Q: How does a binder grip a largely helical surface where acidic side chains lie among leucines and alanines? Carboxylates are costly to strip of water, while their nonpolar neighbours favor burial. The target is a hemerythrin-like domain-containing protein from a Rhodocyclaceae bacterium, and the binder is a nanobody, numbered sequentially.

Target: MSASSTPTDRDALRRGIANLDDQHAQIASLAREAEYLARAGYTPALHRLLNELSLRLKEHFDDEEALLEALDYEQLAHHSEAHLALIENLAELLMGVTRGAAAALDVQRFISSQLTAHFLSGDAAVDSFFQRVLHHT

Starting nanobody: QVKLQESGGGLVQPGESLTLSCAVSVRFFKRINLGWYRQAPGKQREMVASISSDGTTDYLDSVKGRFTVSRDNTKNTVKLQMNSLKPEDTAIYYCNANLNVVGVNLDYWGQGTQVTVSS

This is the structural model for those sequences.
């Protein structure tokens, strides 16, 4: 008996990938609202939204990495390092905002430069991998 | 790649004890539900003991009070302490790990370790 198992059928995997995409949409919505609120400067509403964003990112990254591990994605270690860096940078930003040391511009730069870049380039490879797995499943 | 490796099986006399151990190589060990199953020749595999990610345990009625399952989230191991062993406990024992991720059921099995209780 093998020490590992294959993922479930194609339909279950397709739904799982769709659920990851739903998490992306939720994160994108939170990010857009955070950019908007940041234009007005530091507020408690911005702080709450950034905390929610942090929570949703961690949940999403954990789910994505668990699925990628199950599917034997070869670049998982590198991808996981990118996820950790984003989470750490957001945590540092939150500390700065809480202390009044970080400007609203820092929030906008994190979202536009770091978070968006990850989803555009880092996740393209993951999306291609998922499509290859679905095609062969 | 997720791997499960059992150890600790062997041949013992009735009333003796064994400890089975399973090393689980997975990034998200704390999220995983773990279990021990056994299969005797000519019989279906049956759940013996389980321990969920929150530490909740469950046992096959015939082993309650004799077997104890535990997990070590630091060493990524699950163990089965088997006391007062009986000949009917003779079987191949399998480690199992289970996690549901976004609706995808991830289910992993070890290769098994033989436990033989002589009569």
């Amino acid at each position: 008996m093998s020490a590992s198992s294959t993922p479930t059928d194609r339909d279950a995997l397709r739904r799982g990938i769709a659920n990851l995409d739903d998490q992306h949409a939720q994160i994108a919505s939170l990010a857009r609202e955070a950019e908007y609120l940041a234009r007005a400067g530091y507020t408690p509403a911005l702080h709450r939204l950034l905390n929610e964003l942090s929570l949703r990112l961690k949940e999403h990254f954990d789910d994505e990495e668990a699925l990628l591990e199950a599917l034997d994605y070869e670049q998982l270690a590198h991808h996981s390092e990118a996820h950790l860096a984003l989470i750490e940078n957001l945590a540092e930003l939150l500390m700065g905002v809480t202390r009044g040391a970080a400007a609203a511009l820092d929030v906008q730069r994190f979202i536009s430069s770091q978070l968006t870049a990850h989803f555009l380039s880092g996740d393209a490879a993951v999306d291609s991998f998922f499509q290859r797995v679905l095609h062969h499943t | 790649q997720v791997k499960l490796q059992e150890s600790g099986g062997g041949l013992v006399q009735p009333g003796e004890s064994l400890t089975l151990s399973c090393a689980v190589s997975v990034r998200f060990f704390k999220r995983i539900n773990l279990g021990w199953y056994r299969q005797a020749p000519g019989k279906q595999r049956e759940m013996v003991a389980s321990i969920s990610s929150d530490g909740t345990t469950d046992y096959l009625d015939s082993v309650k009070g004799r077997f104890t399952v535990s997990r070590d989230n630091t060493k990524n191991t699950v163990k089965l302490q088997m006391n007062s062993l009986k000949p009917e406990d003779t079987a191949i024992y399998y480690c199992n790990a289970n996690l549901n991720v976004v609706g995808v059921n991830l289910d992993y099995w070890g290769q098994g370790t033989q436990v033989t209780v002589s009569s």

A: The nanobody meets that surface mainly through its CDR1 and CDR3 loops. All structures and outcomes here are computed predictions, plausible but untested by experiment.

Q: The first step is F29I in CDR1, where Phe29 has no lasting contact with the target. Is it deleterious to binding?

A: Yes, it is predicted to be. The nanobody can no longer be placed reliably, perhaps because the ring supports the loop's shape.

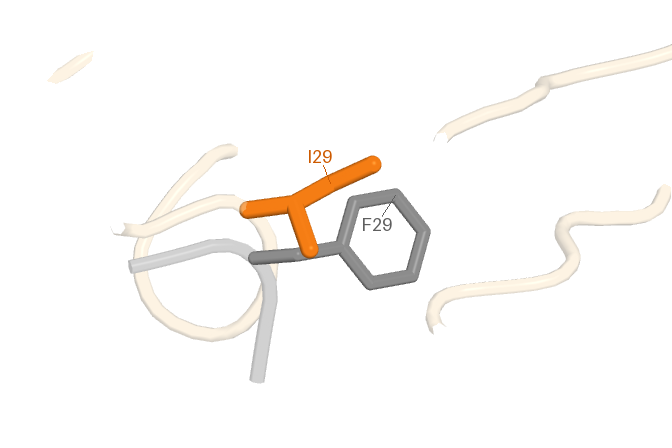
F29I, with the old side chain gray and the new one orange; target residues, blue elsewhere, are too distant to draw. Dashes in these pictures mark polar contacts in a single prediction; some don't hold up in repeat predictions, and the text doesn't count them.

Q: Phe28 in CDR1 rests against target Asp62, Glu65 and Ala66, while Leu99 in CDR3 grazes Ala66. Does the nanobody bind better with F28W and L99Y?

A: No, predicted binding is worse. Trp28 lies against target Ala66 and Glu69, Tyr99 only brushes Ala66 and Ala70, and binder Asp107 loses its backbone hydrogen bond to target Ser5. Either larger ring could be responsible.

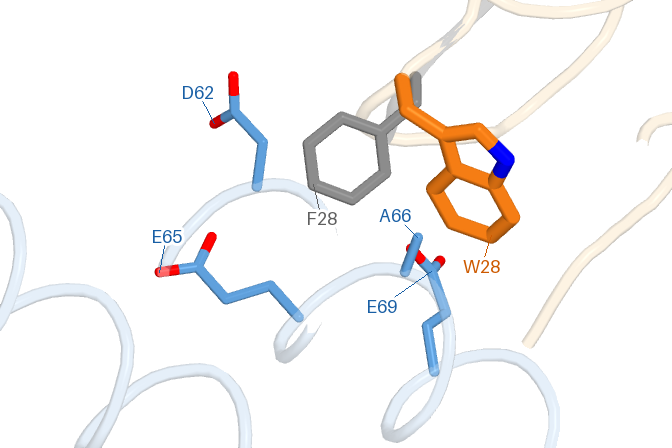
F28W beside target Asp62, Glu65, Ala66 and Glu69.

Q: Asn105 in CDR3 just reaches target Thr8. Does N105L impair binding?

A: No, it improves modelled binding, and this becomes the current lead. Leu105 has no persistent target partner, so contacts do not explain the gain.

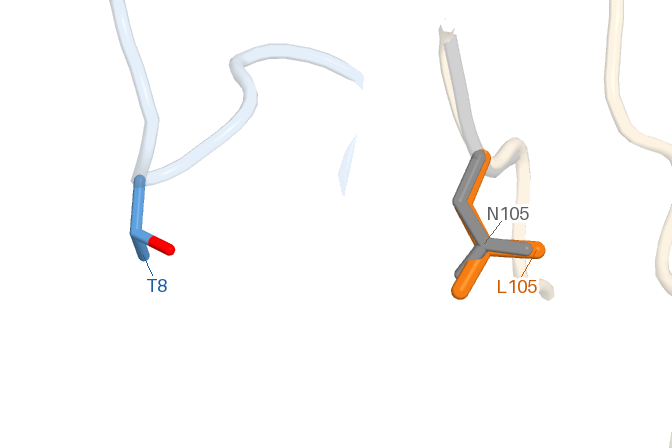
N105L near target Thr8.

Q: In CDR3, Val101 touches target Asp63 and Ala66. Val102 nestles among target Gly16, Asn19, Leu20 and Asp63, with a backbone hydrogen bond to Asn19. Rate V101I with V102I: helps, hurts, or neutral?

A: The pair hurts badly in the prediction, leaving no dependable binding arrangement. The extra carbons may crowd the site, though neither edit can be singled out.

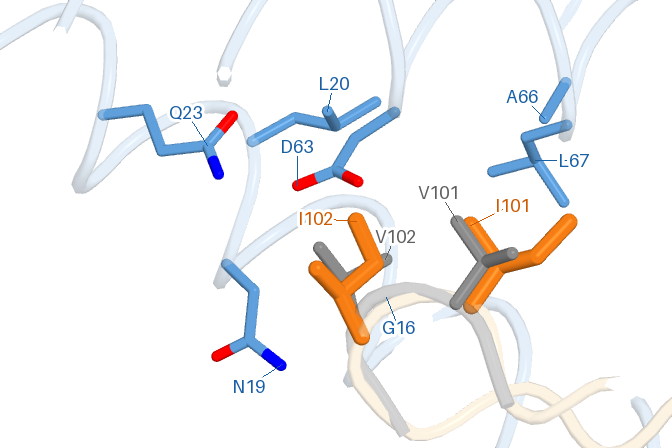
V101I and V102I with target residues including Asn19, Leu20, Asp63 and Ala66.

Q: In the current lead, Phe28 meets target Ala66 and Glu69, and Val102 sits as before. Is F28L with V102L deleterious?

A: No, it is predicted to be advantageous, and both edits are kept. Leu28 touches target Asp62 and Ala66. Leu102 trades target Gly16 for Gln23 and retains its other contacts. Binder Val101 gains target Leu67, and binder Leu106 gains target Ala66. CDR3 may seat more snugly, but the credit belongs to the pair.

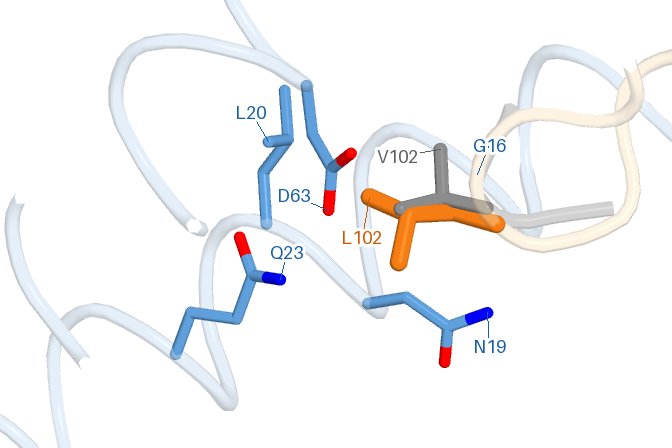
V102L among target Gly16, Asn19, Leu20, Gln23 and Asp63.

Q: Lys30 in CDR1 has no regular target partner. Is binding better with K30H?

A: No, it is expected to be about the same, so Lys30 stays. His30 also finds no partner, which probably explains the indifference.

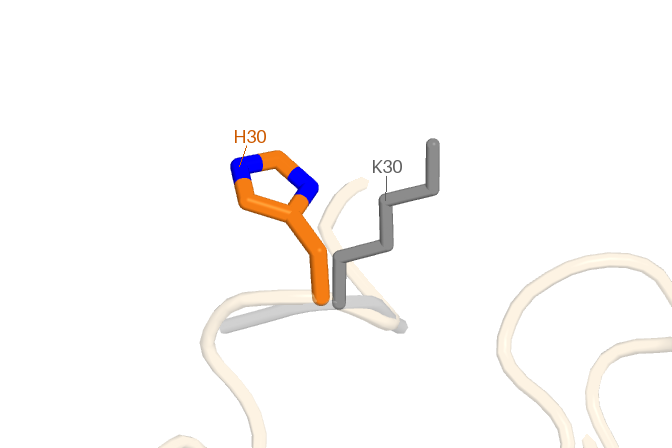
K30H, with no target residue near enough to draw.

Q: Val26 in CDR1 only skims target Glu69. Does V26A impair binding?

A: Yes, predicted binding is severely impaired. Ala26 still skims Glu69, but binder Leu106 loses target Ala66. Valine may brace the loops in a way that a lone methyl group cannot.

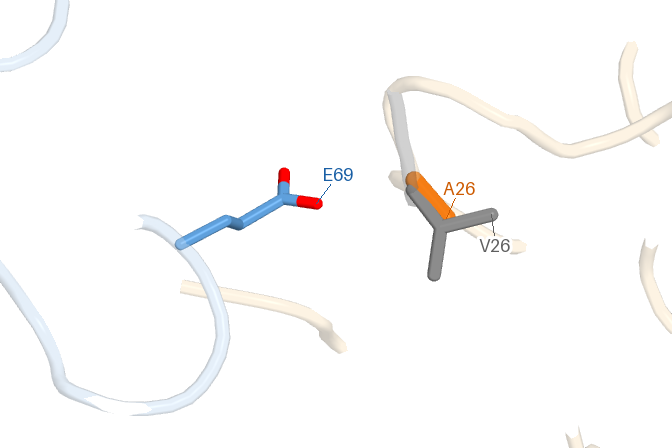
V26A near target Glu69.

Q: Arg31 in CDR1 forms a salt bridge with target Asp63. Does R31K help, hurt, or neither?

A: It is computed to be neutral and is not kept. Lys31 pairs with target Asp62 instead, so one charge pair apparently substitutes for another.

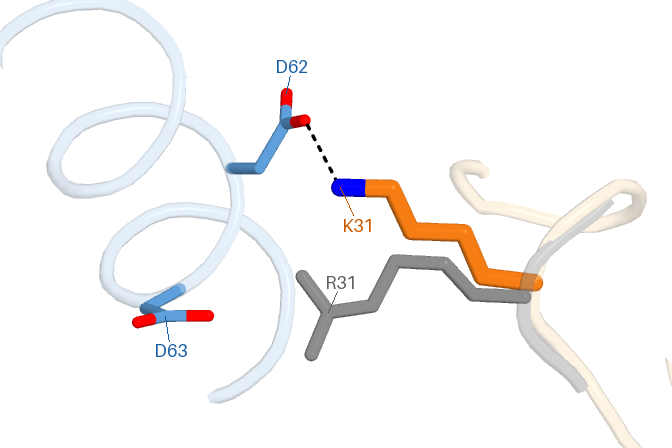
R31K beside target Asp62 and Asp63.

Q: Arg27 in CDR1 has a salt bridge to target Glu65, a backbone hydrogen bond to Glu69 and a hydrogen bond to Ser80, and it lies along Glu69 and Leu76. Val104 in CDR3 touches target Pro7 and Leu67. Is R27Y with V104Q deleterious?

A: Yes, strongly so in the model, which finds no trustworthy placement. Tyrosine lacks the positive charge, and glutamine brings an amide to a nonpolar patch. Either could be the cause.

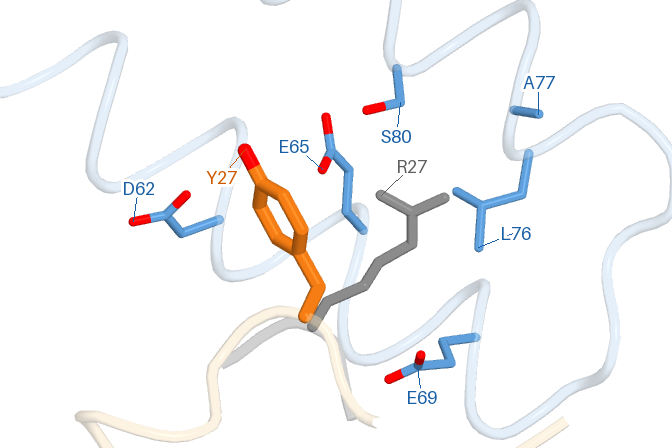
R27Y laid onto the earlier pose, near target residues including Glu65, Glu69, Leu76 and Ser80.

Q: Val101 now rests on target Asp63 and Leu67. Is binding better with V101I alone?

A: No, it is predicted to be worse. Ile101 keeps both contacts and adds target Ala66, so the extra contact may reflect crowding.

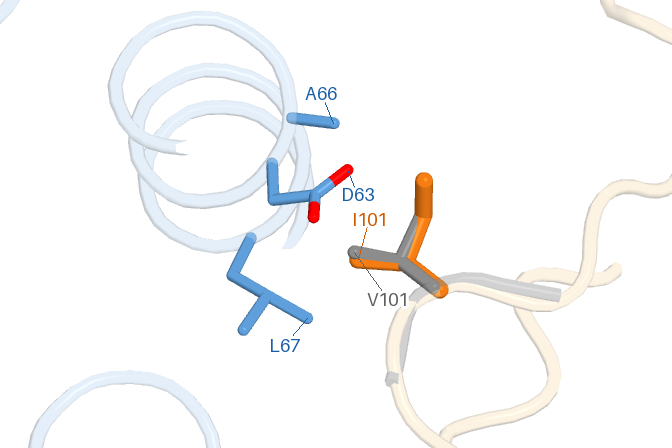
V101I against target Asp63, Ala66 and Leu67.

Q: Asp107 in CDR3 has a backbone hydrogen bond to target Ser5. Does D107E impair binding?

A: No, modelled binding is left intact, and the current lead stands. Glu107 makes the same bond, presumably because a backbone interaction depends little on side-chain length.

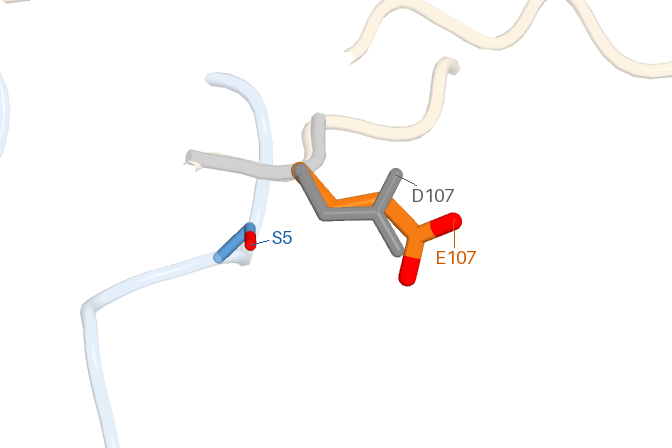
D107E beside target Ser5.

Q: Ile32 in CDR1 makes no sustained target contact. How does I32Y rate?

A: It helps predicted binding and joins the current lead. Tyr32 only brushes target Ala66 and Glu69, while binder Arg27 loses its salt bridge to target Glu65 and binder Leu28 leaves Ala66. These contacts do not account for the improvement.

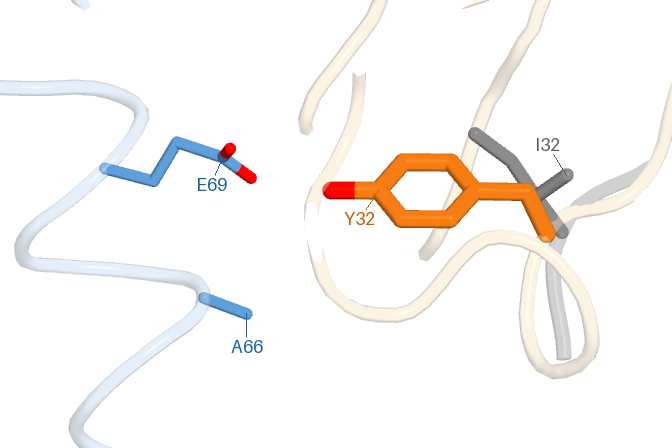
I32Y near target Ala66 and Glu69.

Q: Leu102 fits against target Asn19, Leu20, Gln23 and Asp63, with its backbone bond to Asn19. Is L102T deleterious?

A: Yes, the prediction is weaker binding. Thr102 keeps that bond and adds another to the backbone of target Gly16, but loses Gln23. The new hydrogen bond seems a poor exchange for leucine's nonpolar reach.

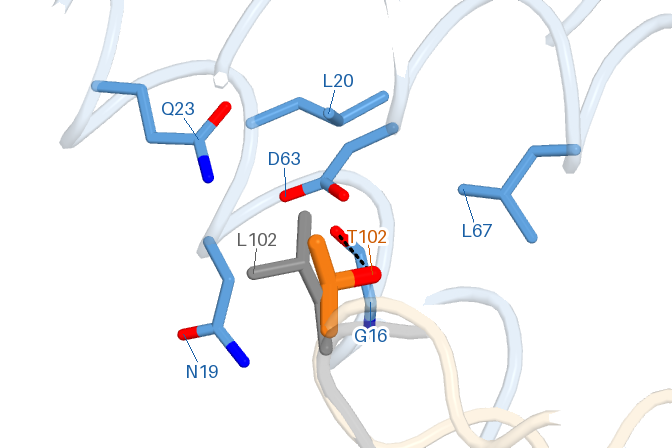
L102T with target residues including Gly16, Asn19 and Gln23.

Q: Back at Val26, which grazes target Glu69, does V26N give better binding?

A: No, far worse in the model. Asn26 hydrogen-bonds to Glu69, but binder Val2 and Arg27 lose their hold on that residue, including Arg27's backbone bond. New salt bridges from Arg27 to target Asp62 and Glu65 do not compensate. As with alanine, valine's support for the loop may be missing.

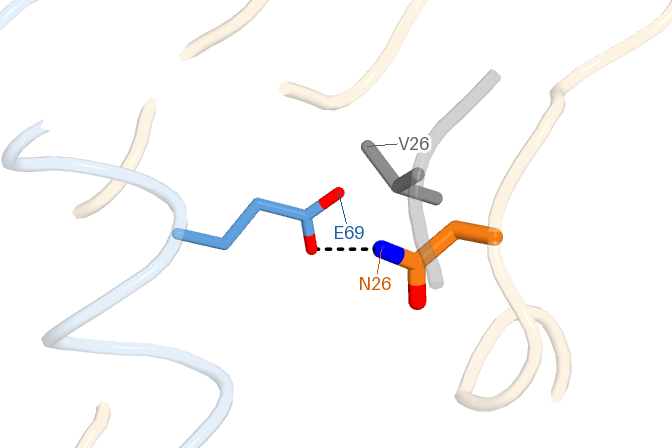
V26N beside target Glu69.

Q: Does L102W impair binding, given Leu102's place among target Asn19, Leu20, Gln23 and Asp63?

A: Yes, predicted binding falls sharply. Trp102 touches Asn19 and hydrogen-bonds to Asp63, but loses Leu20, Gln23 and the backbone bond to Asn19. Binder Leu4 now meets target Ala3. The indole is probably too bulky to settle in.

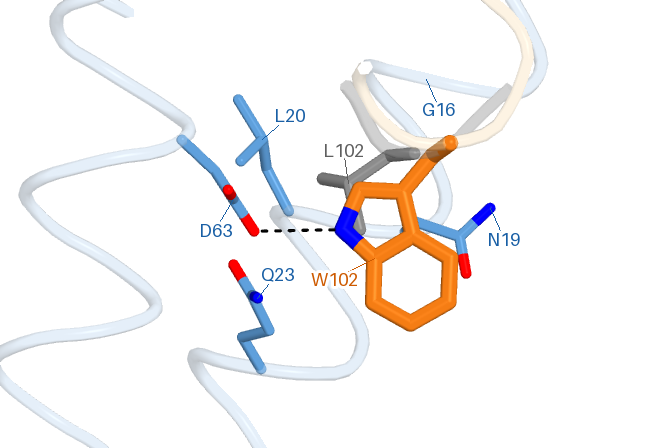
L102W with target Gly16, Asn19, Leu20, Gln23 and Asp63.

Q: Gly103 in CDR3 lightly touches target Ala12. Rate G103L: helps, hurts, or neutral?

A: It is predicted to hurt greatly. Leu103 still only grazes Ala12, while binder Leu102 loses its backbone bond to target Asn19 and binder Val104 loses target Pro7. Glycine may permit a turn that positions both neighbours.

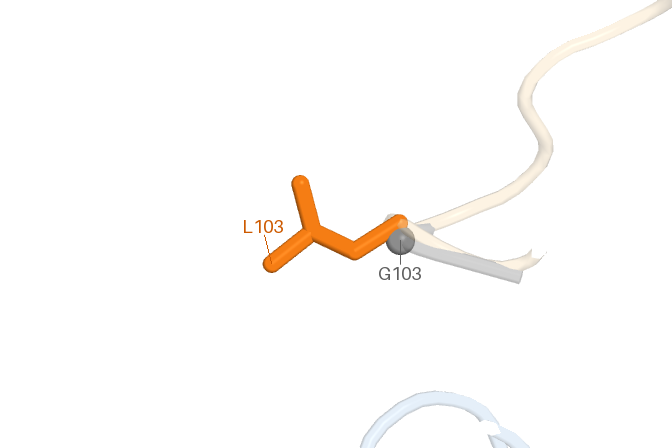
G103L, with no target residue close enough to draw.

Q: L102I moves the branch point of the side chain lying against target Asn19, Leu20, Gln23 and Asp63. Is this step deleterious?

A: Yes, computed binding is worse. Ile102 keeps the backbone bond but touches target Gly16 instead of Gln23, as valine and threonine do. Binder Lys3 also picks up target Ser2. Branching next to the backbone seems to suit position 102 less well.

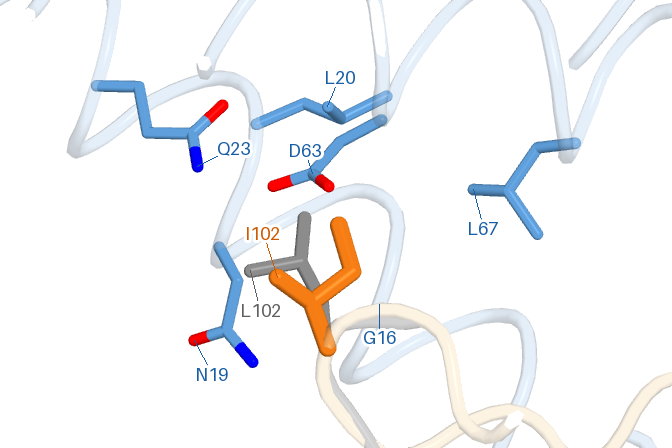
L102I with target residues including Gly16, Leu20 and Gln23.

Q: Arg31 now leans on target Asp62, and Tyr108 in CDR3 on target Ala3. Is binding better with R31L and Y108L?

A: No, it is predicted to be much worse, and the nanobody sits differently. Leu31 meets target Met95, and Leu108 has no stable contact. Losing either the charge or the ring may unseat it.

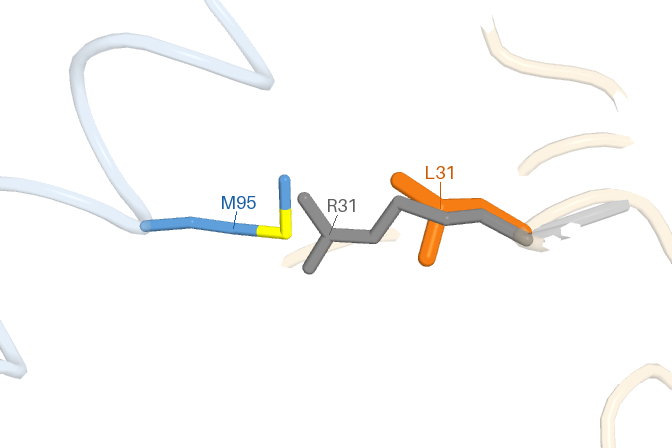
R31L near target Met95, with the old binder laid onto the new pose.

Q: Which design comes out best overall?

A: The one carrying F28L, I32Y, V102L and N105L. Its predicted binding is far better than the starting design's, and its interface is modelled with confidence.

Final nanobody: QVKLQESGGGLVQPGESLTLSCAVSVRLFKRYNLGWYRQAPGKQREMVASISSDGTTDYLDSVKGRFTVSRDNTKNTVKLQMNSLKPEDTAIYYCNANLNVLGVLLDYWGQGTQVTVSS

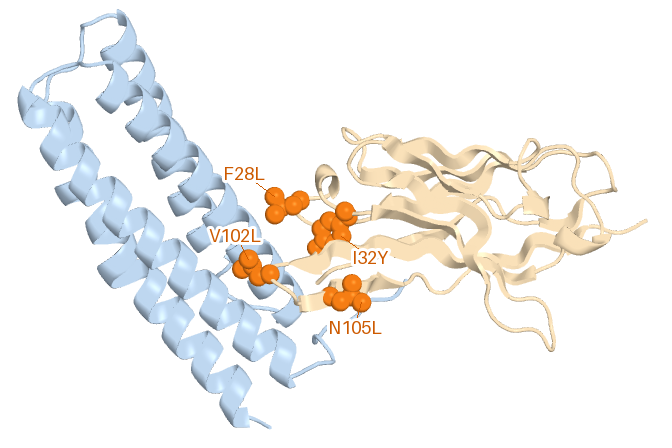
The final complex, with the target pale blue, the binder pale orange and the changed side chains as orange spheres.

Q: What does this target want from a binder?

A: The predictions favor closely fitted aliphatic side chains in CDR3. Leu102 reaches target Leu20 and Gln23 while its backbone bonds to Asn19. Val101 and Val104 share target Leu67, and Leu106 covers target Ala66 and Ala70. In CDR1, Arg27 holds target Glu69, Leu76 and Ser80, while Leu28 meets target Asp62. Either arginine or lysine serves at binder position 31, beside the target's aspartates.

They also favor binder Val26, Phe29, Tyr32, Gly103 and Leu105, which hardly contact the target and may shape the loops. They argue against enlarging Val101, putting a β-branched residue or tryptophan at 102, and gaining side-chain hydrogen bonds at the cost of the backbone bonds to target Asn19 and Glu69.